# Substitutions in a nanobody against a YokE-like PH domain

The target was a YokE-like PH domain-containing protein from Bacillaceae.

Target sequence: MELERHQYVKFRREMDPINLEQKHIEDVCYVSLYEDKIVTEEQEYKIHQVFDLSYRMLSEEYGFFYLHTSKGVMTLNVKDEPIEFIKKFREVEQK

Starting nanobody, numbered sequentially along the chain: QVQLQESGGGLVQAGGSLRLSCAASGNTFSRTIFGWYRQAPGKEREFVAAIEIDGDTNYADSVKGRFTISRDNAKNTVYLQMNSLKPEDTAVYYCASRGKPYWGQGTQVTVSS

The two are predicted to dock like this:
């Protein structure tokens, strides 16, 4: 079962059909923690493939959440600090 | 807990070679993954190489064919053999292990042209 999740966003552009202008849209996504894996919309990582999780907030409402894995760094755009997600990951990692 | 100590960094001419070592302490060396990351001034820390528990390896595209990660379970040591070094390889290199803050302290590699 899902132990924890954290919201991230993906950016895309859409044409405004009324004003005929491009708009930037934020799609809400979730990164989810399970006993054995971390799942994003794009990829799934087994817990043993993850070295660490870290983040860097650029403002109060924008930042990067980094998954440091044996296959590289996955970077997620977040709107708040993923403190509870990281805390739960540390607990799972110790099992 | 795993504690990590990097060594082997230094100044080397482009085209040269350098071997980094990461001595791991703790009682779980053979049951965890290890990796190398690097960080150049003003840039984000980037993935270089990793070695899985079963010995499988992964490399960043920028180092494939030039760098080799290996582990010696008898010595509790992880190595990064760096060949054909380029100035863009200049960075602080960090050894990484699975778990919360098991990053090493880093070792400086500087490649002159």
């Amino acid at each position: 079962m899902e132990l924890e999740r954290h919201q991230y966003v993906k950016f895309r552009r859409e044409m405004d059909p009324i004003n005929l202008e491009q708009k930037h849209i934020e799609d809400v996504c979730y990164v989810s923690l399970y006993e054995d894996k971390i799942v994003t919309e794009e990829q799934e990582y087994k817990i043993h493939q993850v070295f660490d999780l870290s983040y860097r907030m650029l403002s109060e409402e924008y930042g990067f959440f980094y998954l440091h894995t044996s296959k590289g760094v996955m970077t997620l755009n977040v709107k708040d600090e993923p403190i509870e997600f990281i805390k739960k990951f540390r607990e799972v990692e110790q099992k | 807990q795993v504690q990590l100590q990097e060594s082997g960094g230094g100044l080397v001419q482009a085209g040269g070679s350098l071997r980094l070592s990461c001595a791991a302490s703790g009682n779980t060396f053979s049951r965890t993954i290890f990796g190398w990351y690097r960080q150049a001034p003003g840039k984000e820390r980037e993935f270089v190489a990793a070695i899985e528990i079963d010995g499988d390896t992964n490399y960043a595209d920028s180092v494939k064919g030039r760098f080799t990660i290996s582990r010696d379970n008898a010595k509790n040591t992880v190595y990064l053999q760096m060949n054909s070094l380029k100035p863009e390889d200049t960075a602080v290199y960090y050894c990484a292990s699975r778990g919360k803050p098991y990053w090493g302290q880093g070792t400086q590699v500087t490649v002159s042209s």

All structures and binding effects here are model predictions, and experiments might show something different.

## Ile33 to Ser and Ile53 to Thr

The binder's Ile33, in CDR1, lay against the target's Gln49 and Phe51, while Ile53, in CDR2, made no lasting contact. The mutant was predicted to engage the target far more strongly than the starting design and became the parent.

Ser33 hydrogen-bonded to the target's His48, which Thr53 only grazed. The binder's Arg31 and Thr32 gained hydrogen bonds to the target's Gln94, and its Glu52 gained one to Gln49, though Ala50 left the target's Phe51. A smaller residue at 33 may have let these polar groups meet, but neither substitution was tested alone.

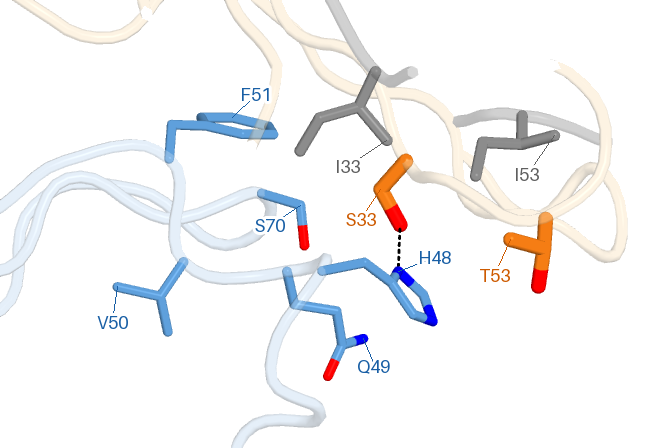
Ile33 to Ser and Ile53 to Thr, with old side chains in gray, new ones in orange, and target residues including His48, Gln49 and Phe51 in blue. Dashes in these pictures mark polar contacts in a single prediction; some don't hold up in repeat predictions, and the text doesn't count them.

## Glu52 to Ser and Arg98 to Tyr

The binder's Glu52 hydrogen-bonded to the target's Gln49 and Ser70, and its Arg98, in CDR3, to the backbone of Ile47, Phe89 and Val92. The modelled complex was greatly destabilized. No reliable pose emerged, perhaps because two sets of hydrogen bonds were disturbed at once.

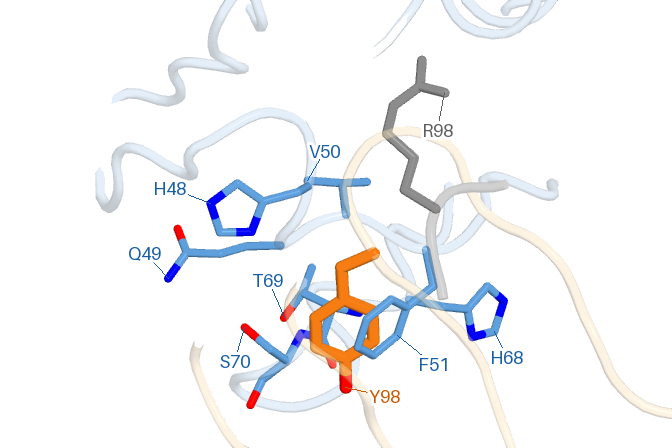
Arg98 to Tyr, overlaid on the parent's pose near the target's His48, Gln49 and Phe51.

## Tyr102 to Val

Tyr102, in the binder's CDR3, rested on the target's Phe51, Asp52, Phe89 and Arg90. The prediction was tighter binding, and this mutant became the parent. Valine kept only the contacts with Phe51 and Asp52. Touching fewer residues was evidently no handicap, and a compact side chain may fit here more easily than a ring.

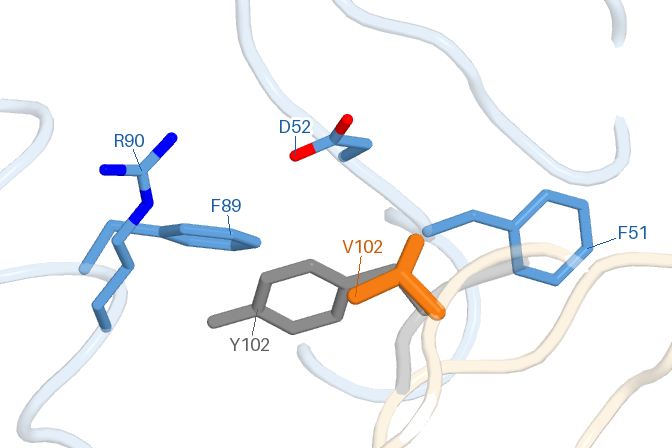
Tyr102 to Val beside the target's Phe51, Asp52, Phe89 and Arg90.

## Glu52 to Asp

The binder's Glu52 bridged the target's Gln49 and Ser70. The aspartate mutant was predicted to bind far more weakly than the parent, and could not be placed with confidence. Aspartate keeps the charge but is one methylene shorter, so reach probably matters here.

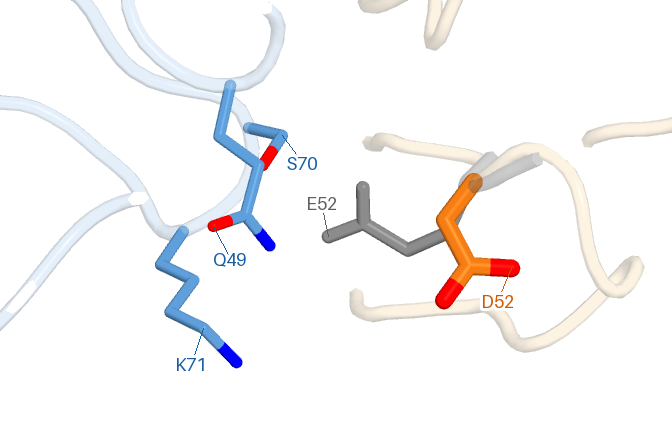
Glu52 to Asp, overlaid on the parent's pose near the target's Gln49, Ser70 and Lys71.

## Arg31 to Thr and Arg98 to Lys

The backbone of the binder's Arg31 bonded to the target's Gln94, while Arg98 held the backbone of Ile47, Phe89 and Val92. The computed result was a much less stable complex.

Thr31 made no lasting contact, and Ser33 lost its bond to the target's His48. Lys98 bonded to the backbone of the target's Ile47 and Val50 and formed a salt bridge with Glu93, but let go of Phe89 and Val92. Its single amine may be a poor replacement for arginine's broad guanidinium group, though Thr31 could share the blame.

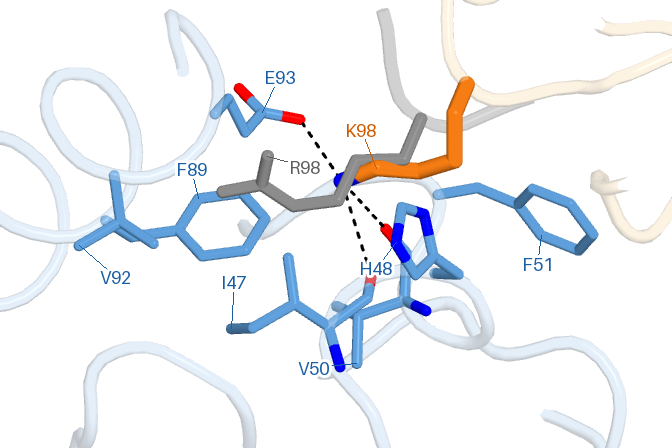
Arg98 to Lys among the target's Ile47, Val50, Phe89, Val92 and Glu93.

## Ser33 to Pro and Val102 to Tyr

The binder's Ser33 bonded to the target's His48 and touched Phe51, while Val102 sat against Phe51 and Asp52. Binding was expected to be much looser than the parent's.

Pro33 contacted the target's His48, Gln49 and Phe51 without hydrogen bonding, and Tyr102 gained a bond to Glu93. Tyrosine was already the less favored residue at 102, and proline's rigid ring probably added to the cost.

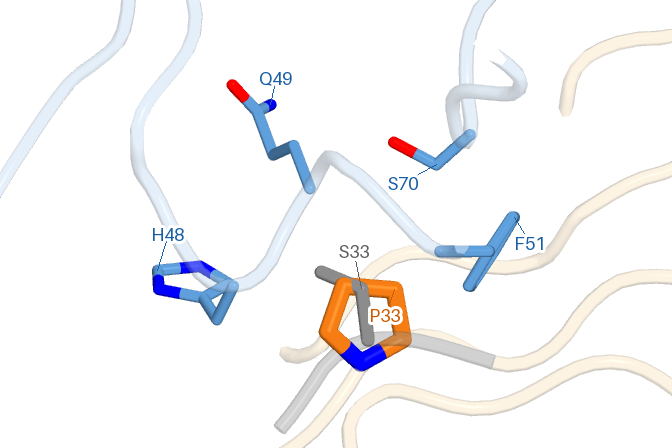
Ser33 to Pro beside the target's His48, Gln49 and Phe51.

## Arg98 to Ser

Besides its backbone hydrogen bonds, the binder's Arg98 leaned on the target's Ile47, His48 and Phe89. The serine mutant was predicted to engage the target far less strongly than the parent.

Ser98 reached only His48, and new contacts from the binder's Ser33, Ala50 and Glu52 did not compensate. This lone substitution suggests that arginine matters because it can tie together separate stretches of the target chain.

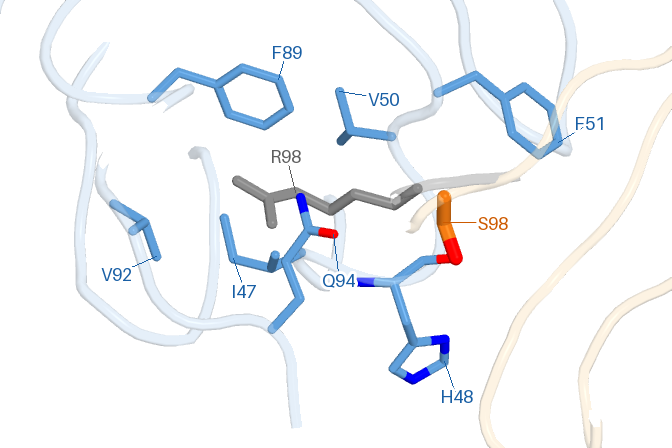
Arg98 to Ser among the target's Ile47, His48, Phe89 and Val92.

## Ser33 to Thr and Val102 to Tyr

In the parent, Ser33 met the target's His48 and Phe51, and Val102 met Phe51 and Asp52. The pair greatly destabilized the modelled complex.

Thr33 kept serine's contacts, but the binder's Glu52 no longer nestled against the target's Gln49, and Arg98 lost its bond to Phe89. Beyond the cost of Tyr102, threonine's extra methyl may have nudged the interface out of alignment.

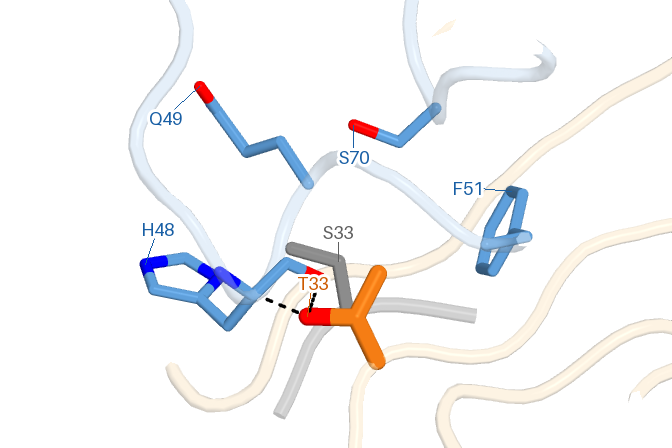
Ser33 to Thr beside the target's His48, Gln49 and Phe51.

## Glu52 to Asp and Val102 to Tyr

The binder's Glu52 linked the target's Gln49 and Ser70, and its Val102 covered Phe51 and the target's Asp52. The prediction pointed to much looser binding.

The new aspartate found no stable partner, the binder's Asn58 lost its bond to the target's Ser70, and Tyr102 lay against the target's Asp52 and Arg90. This again fit the idea that aspartate is too short.

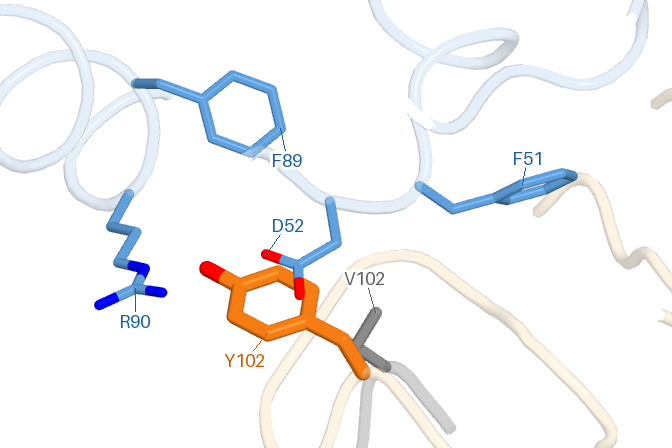
Val102 to Tyr near the target's Phe51, Asp52 and Arg90.

## Ser33 to Asn and Ser97 to Tyr

The binder's Ser33 bonded to the target's His48, whereas Ser97, in CDR3, only brushed Phe51. This mutant bound far less strongly than the parent in the model.

Asn33 bonded to the backbone of His48, and Tyr97 stayed peripheral. As with Thr33, the binder's Glu52 lost its close fit against Gln49 and Arg98 its bond to Phe89, hinting at crowding around position 33.

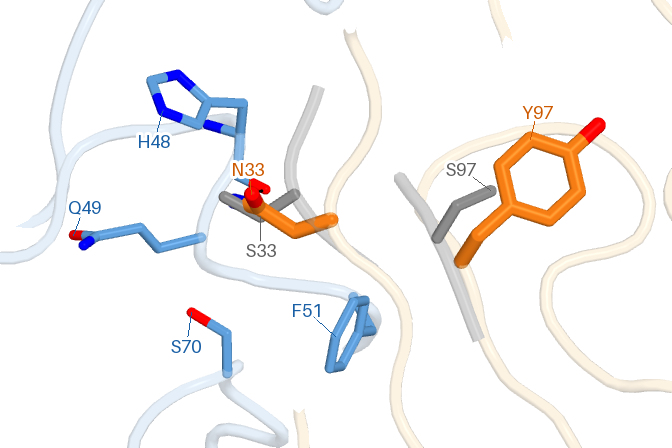
Ser33 to Asn and Ser97 to Tyr, with the target's His48, Gln49 and Phe51.

## Glu52 to Ser and Arg98 to Phe

The binder's Glu52 held the target's Gln49 and Ser70, and Arg98 held Ile47, Phe89 and Val92. The predicted outcome was a large loss of stability, with no trustworthy binding geometry. Serine is short and a phenyl ring donates no hydrogen bonds, so both anchors were probably lost.

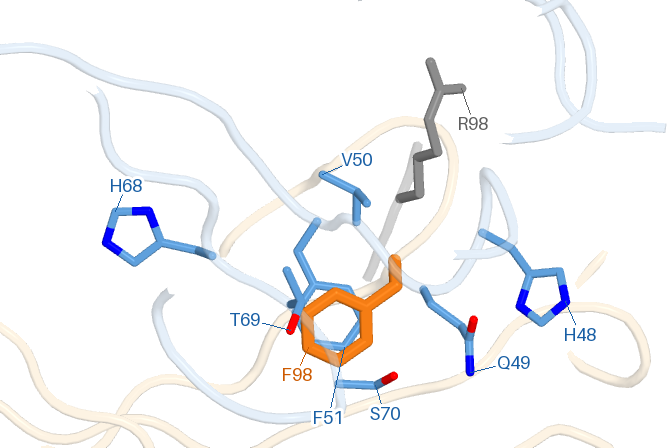
Arg98 to Phe, overlaid on the parent's pose near the target's His48, Gln49 and Phe51.

## Ser33 to Ala and Val102 to Tyr

The binder's Ser33 offered a hydroxyl to the target's His48, and Val102 touched Phe51 and Asp52. Predicted binding was looser than the parent's.

Ala33 kept the Phe51 contact without the hydrogen bond, and Tyr102 again extended to the target's Phe89 and Arg90. Tyrosine alone might explain the decline. With the same Tyr102, proline and threonine had cost more, suggesting that small size matters more at 33 than the hydroxyl does.

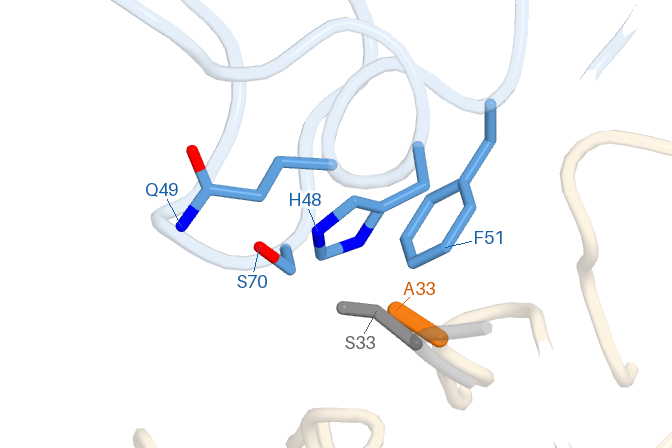
Ser33 to Ala beside the target's His48, Gln49 and Phe51.

## Thr32 to Lys and Val102 to Tyr

The binder's Thr32 hydrogen-bonded to the target's Gln94, and Val102 lay on Phe51 and Asp52. The mutant was computed to engage the target less strongly than the parent.

Lys32 made no lasting contact, Tyr102 touched only Asp52, and Arg98 slipped off the target's His48. Since tyrosine carried its own penalty, the value of the Gln94 bond remained unclear.

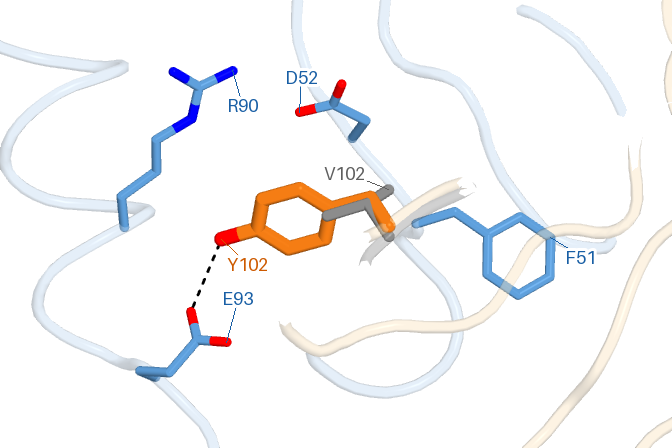
Val102 to Tyr near the target's Phe51, Asp52, Arg90 and Glu93.

## Ala96 to Tyr and Val102 to Ile

The binder's Ala96 and Val102, both in CDR3, sat against the target's Phe51. Together the substitutions severely destabilized the predicted complex, leaving its pose uncertain. Both added bulk beside the same ring, and the much larger jump from alanine to tyrosine is the likelier source of a clash.

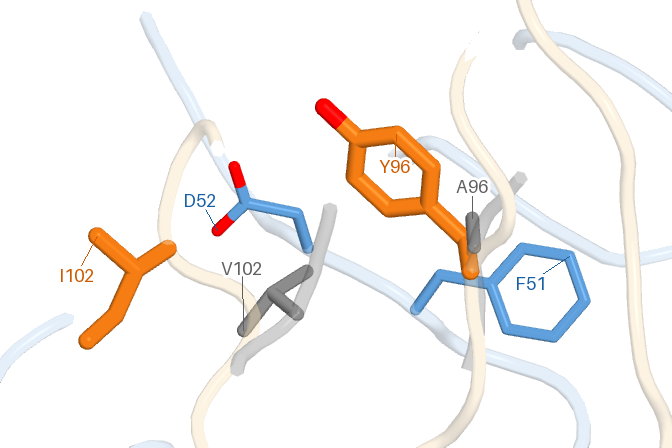
Ala96 to Tyr and Val102 to Ile near the target's Phe51 and Asp52.

## Ser97 to His and Val102 to Asn

The binder's Ser97 skimmed the target's Phe51, while Val102 contacted Phe51 and Asp52. Predicted binding was about the same as the parent's, and the parent was kept.

His97 stayed marginal, while Asn102 bonded to the backbone of Phe51 and touched Asp52. Position 102 may accept a compact polar residue as well as a nonpolar one.

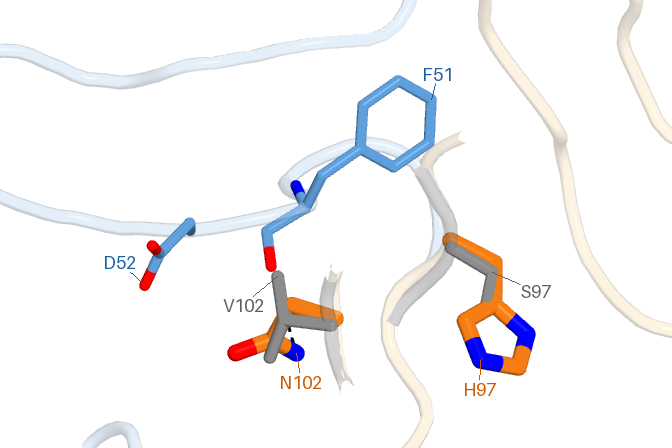
Ser97 to His and Val102 to Asn beside the target's Phe51 and Asp52.

## Ser33 to Asn and Phe34 to Ala

The binder's Ser33 bonded to the target's His48, and its neighbor Phe34 hardly reached Phe51. The mutant was predicted to bind far less strongly than the parent.

Asn33 again took the backbone of His48, while the binder's Glu52 lost the target's Gln49 and Arg98 lost its bond to Phe89. The repeated pattern pointed to asparagine, although Ala34 may also have left a gap in the nanobody's core.

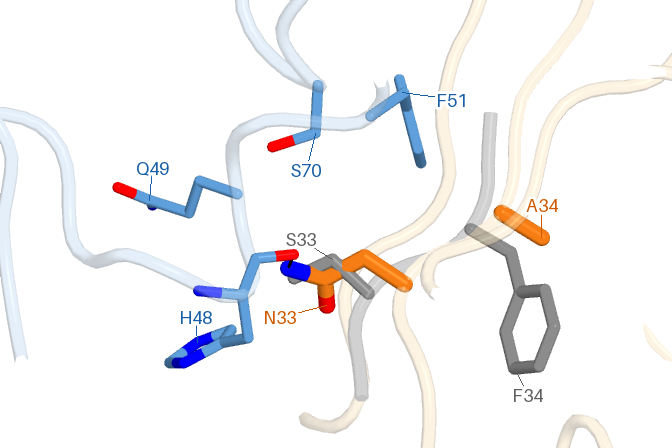
Ser33 to Asn and Phe34 to Ala, with the target's His48, Gln49 and Phe51.

## Phe34 to Val and Ser97 to Arg

The binder's Phe34 and Ser97 each had only glancing contact with the target's Phe51. This pair stabilized the modelled complex, and the mutant became the parent.

Val34 and Arg97 were just as peripheral, so the contacts do not explain the gain. An effect on loop shape is possible, and neither substitution can be credited alone.

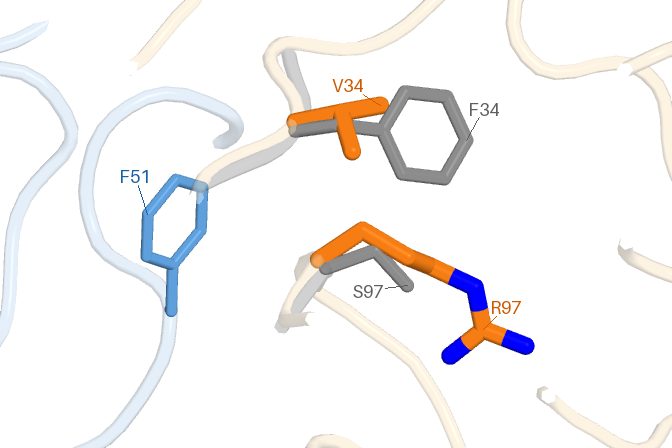
Phe34 to Val and Ser97 to Arg near the target's Phe51.

## Ala50 to Thr and Gly99 to Ala

The binder's Ala50, in CDR2, rested on the target's Ser70, and Gly99, in CDR3, grazed Gln94. Binding was expected to be far looser, and no dependable pose was found. Threonine may have crowded Ser70, or alanine may have restricted a backbone turn next to Arg98.

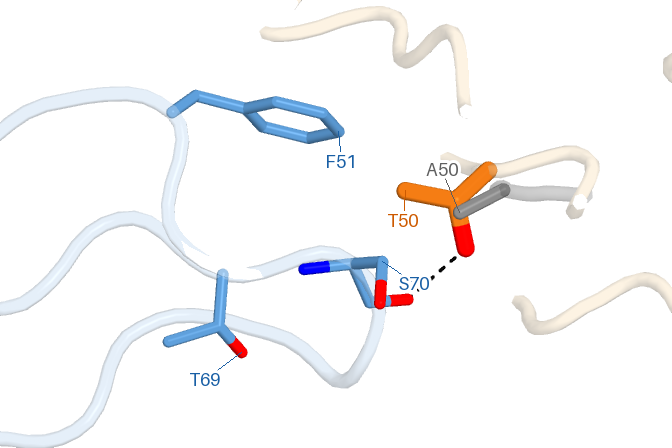
Ala50 to Thr near the target's Phe51, Thr69 and Ser70.

## Arg31 to Met and Gly99 to Asp

In this parent, Arg31 only brushed the target's His48, and Gly99 only brushed Gln94. The mutant was predicted to engage the target much less strongly.

Met31 still skimmed His48 and Asp99 had no lasting partner, which hardly explains so large a drop. Lost glycine flexibility or the shift toward negative charge might be responsible.

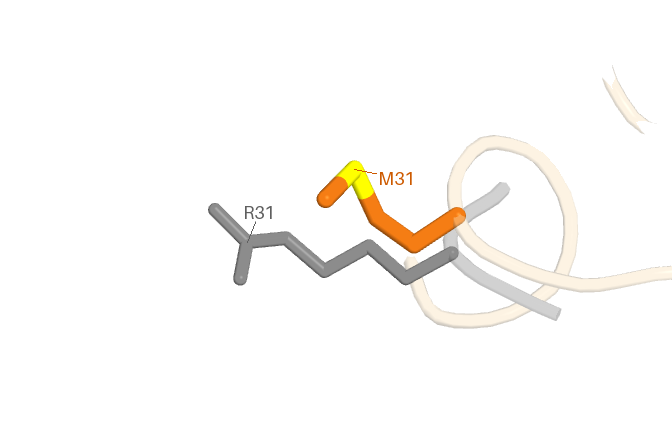
Arg31 to Met, with no target residue close enough to be drawn.

## What this target wants from a binder

The best design carried Ile33 to Ser, Phe34 to Val, Ile53 to Thr, Ser97 to Arg and Tyr102 to Val. It was predicted to bind far better than the starting nanobody, with a confidently modelled interface.

Final sequence: QVQLQESGGGLVQAGGSLRLSCAASGNTFSRTSVGWYRQAPGKEREFVAAIETDGDTNYADSVKGRFTISRDNAKNTVYLQMNSLKPEDTAVYYCARRGKPVWGQGTQVTVSS

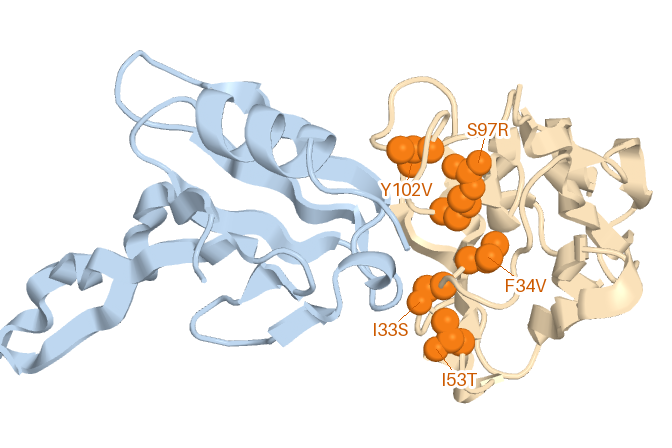
The final complex, with the target in pale blue, the binder in pale orange and the side chains that differ from the start as orange spheres.

The predictions favor two long, charged anchors on the binder. Arg98 bonds to the backbone of the target's Ile47 and Phe89, and Glu52 spans its Gln49 and Ser70. Every mutant that replaced either fared far worse, even with the charge preserved.

Around the target's Phe51, the predictions favor compact side chains: Ser33, which also bonds to His48, along with Ala96 and Val102. Val34 and Arg97 were favored as a pair, for reasons that remain unclear.

The rest of the modelled interface came from binder residues that were never varied alone, if at all. Tyr37 lay against the target's Phe51, His68 and Val73, Phe47 covered Ser70 to Gly72, Ala50 and Asn58 met Ser70, and Trp103 bonded to the target's Asp52.

The predictions argue against shortening either anchor, enlarging residue 33 or restoring tyrosine at 102. More tentatively, since the evidence came from paired substitutions, they also argue against adding bulk at 50 or 96 and against replacing Gly99.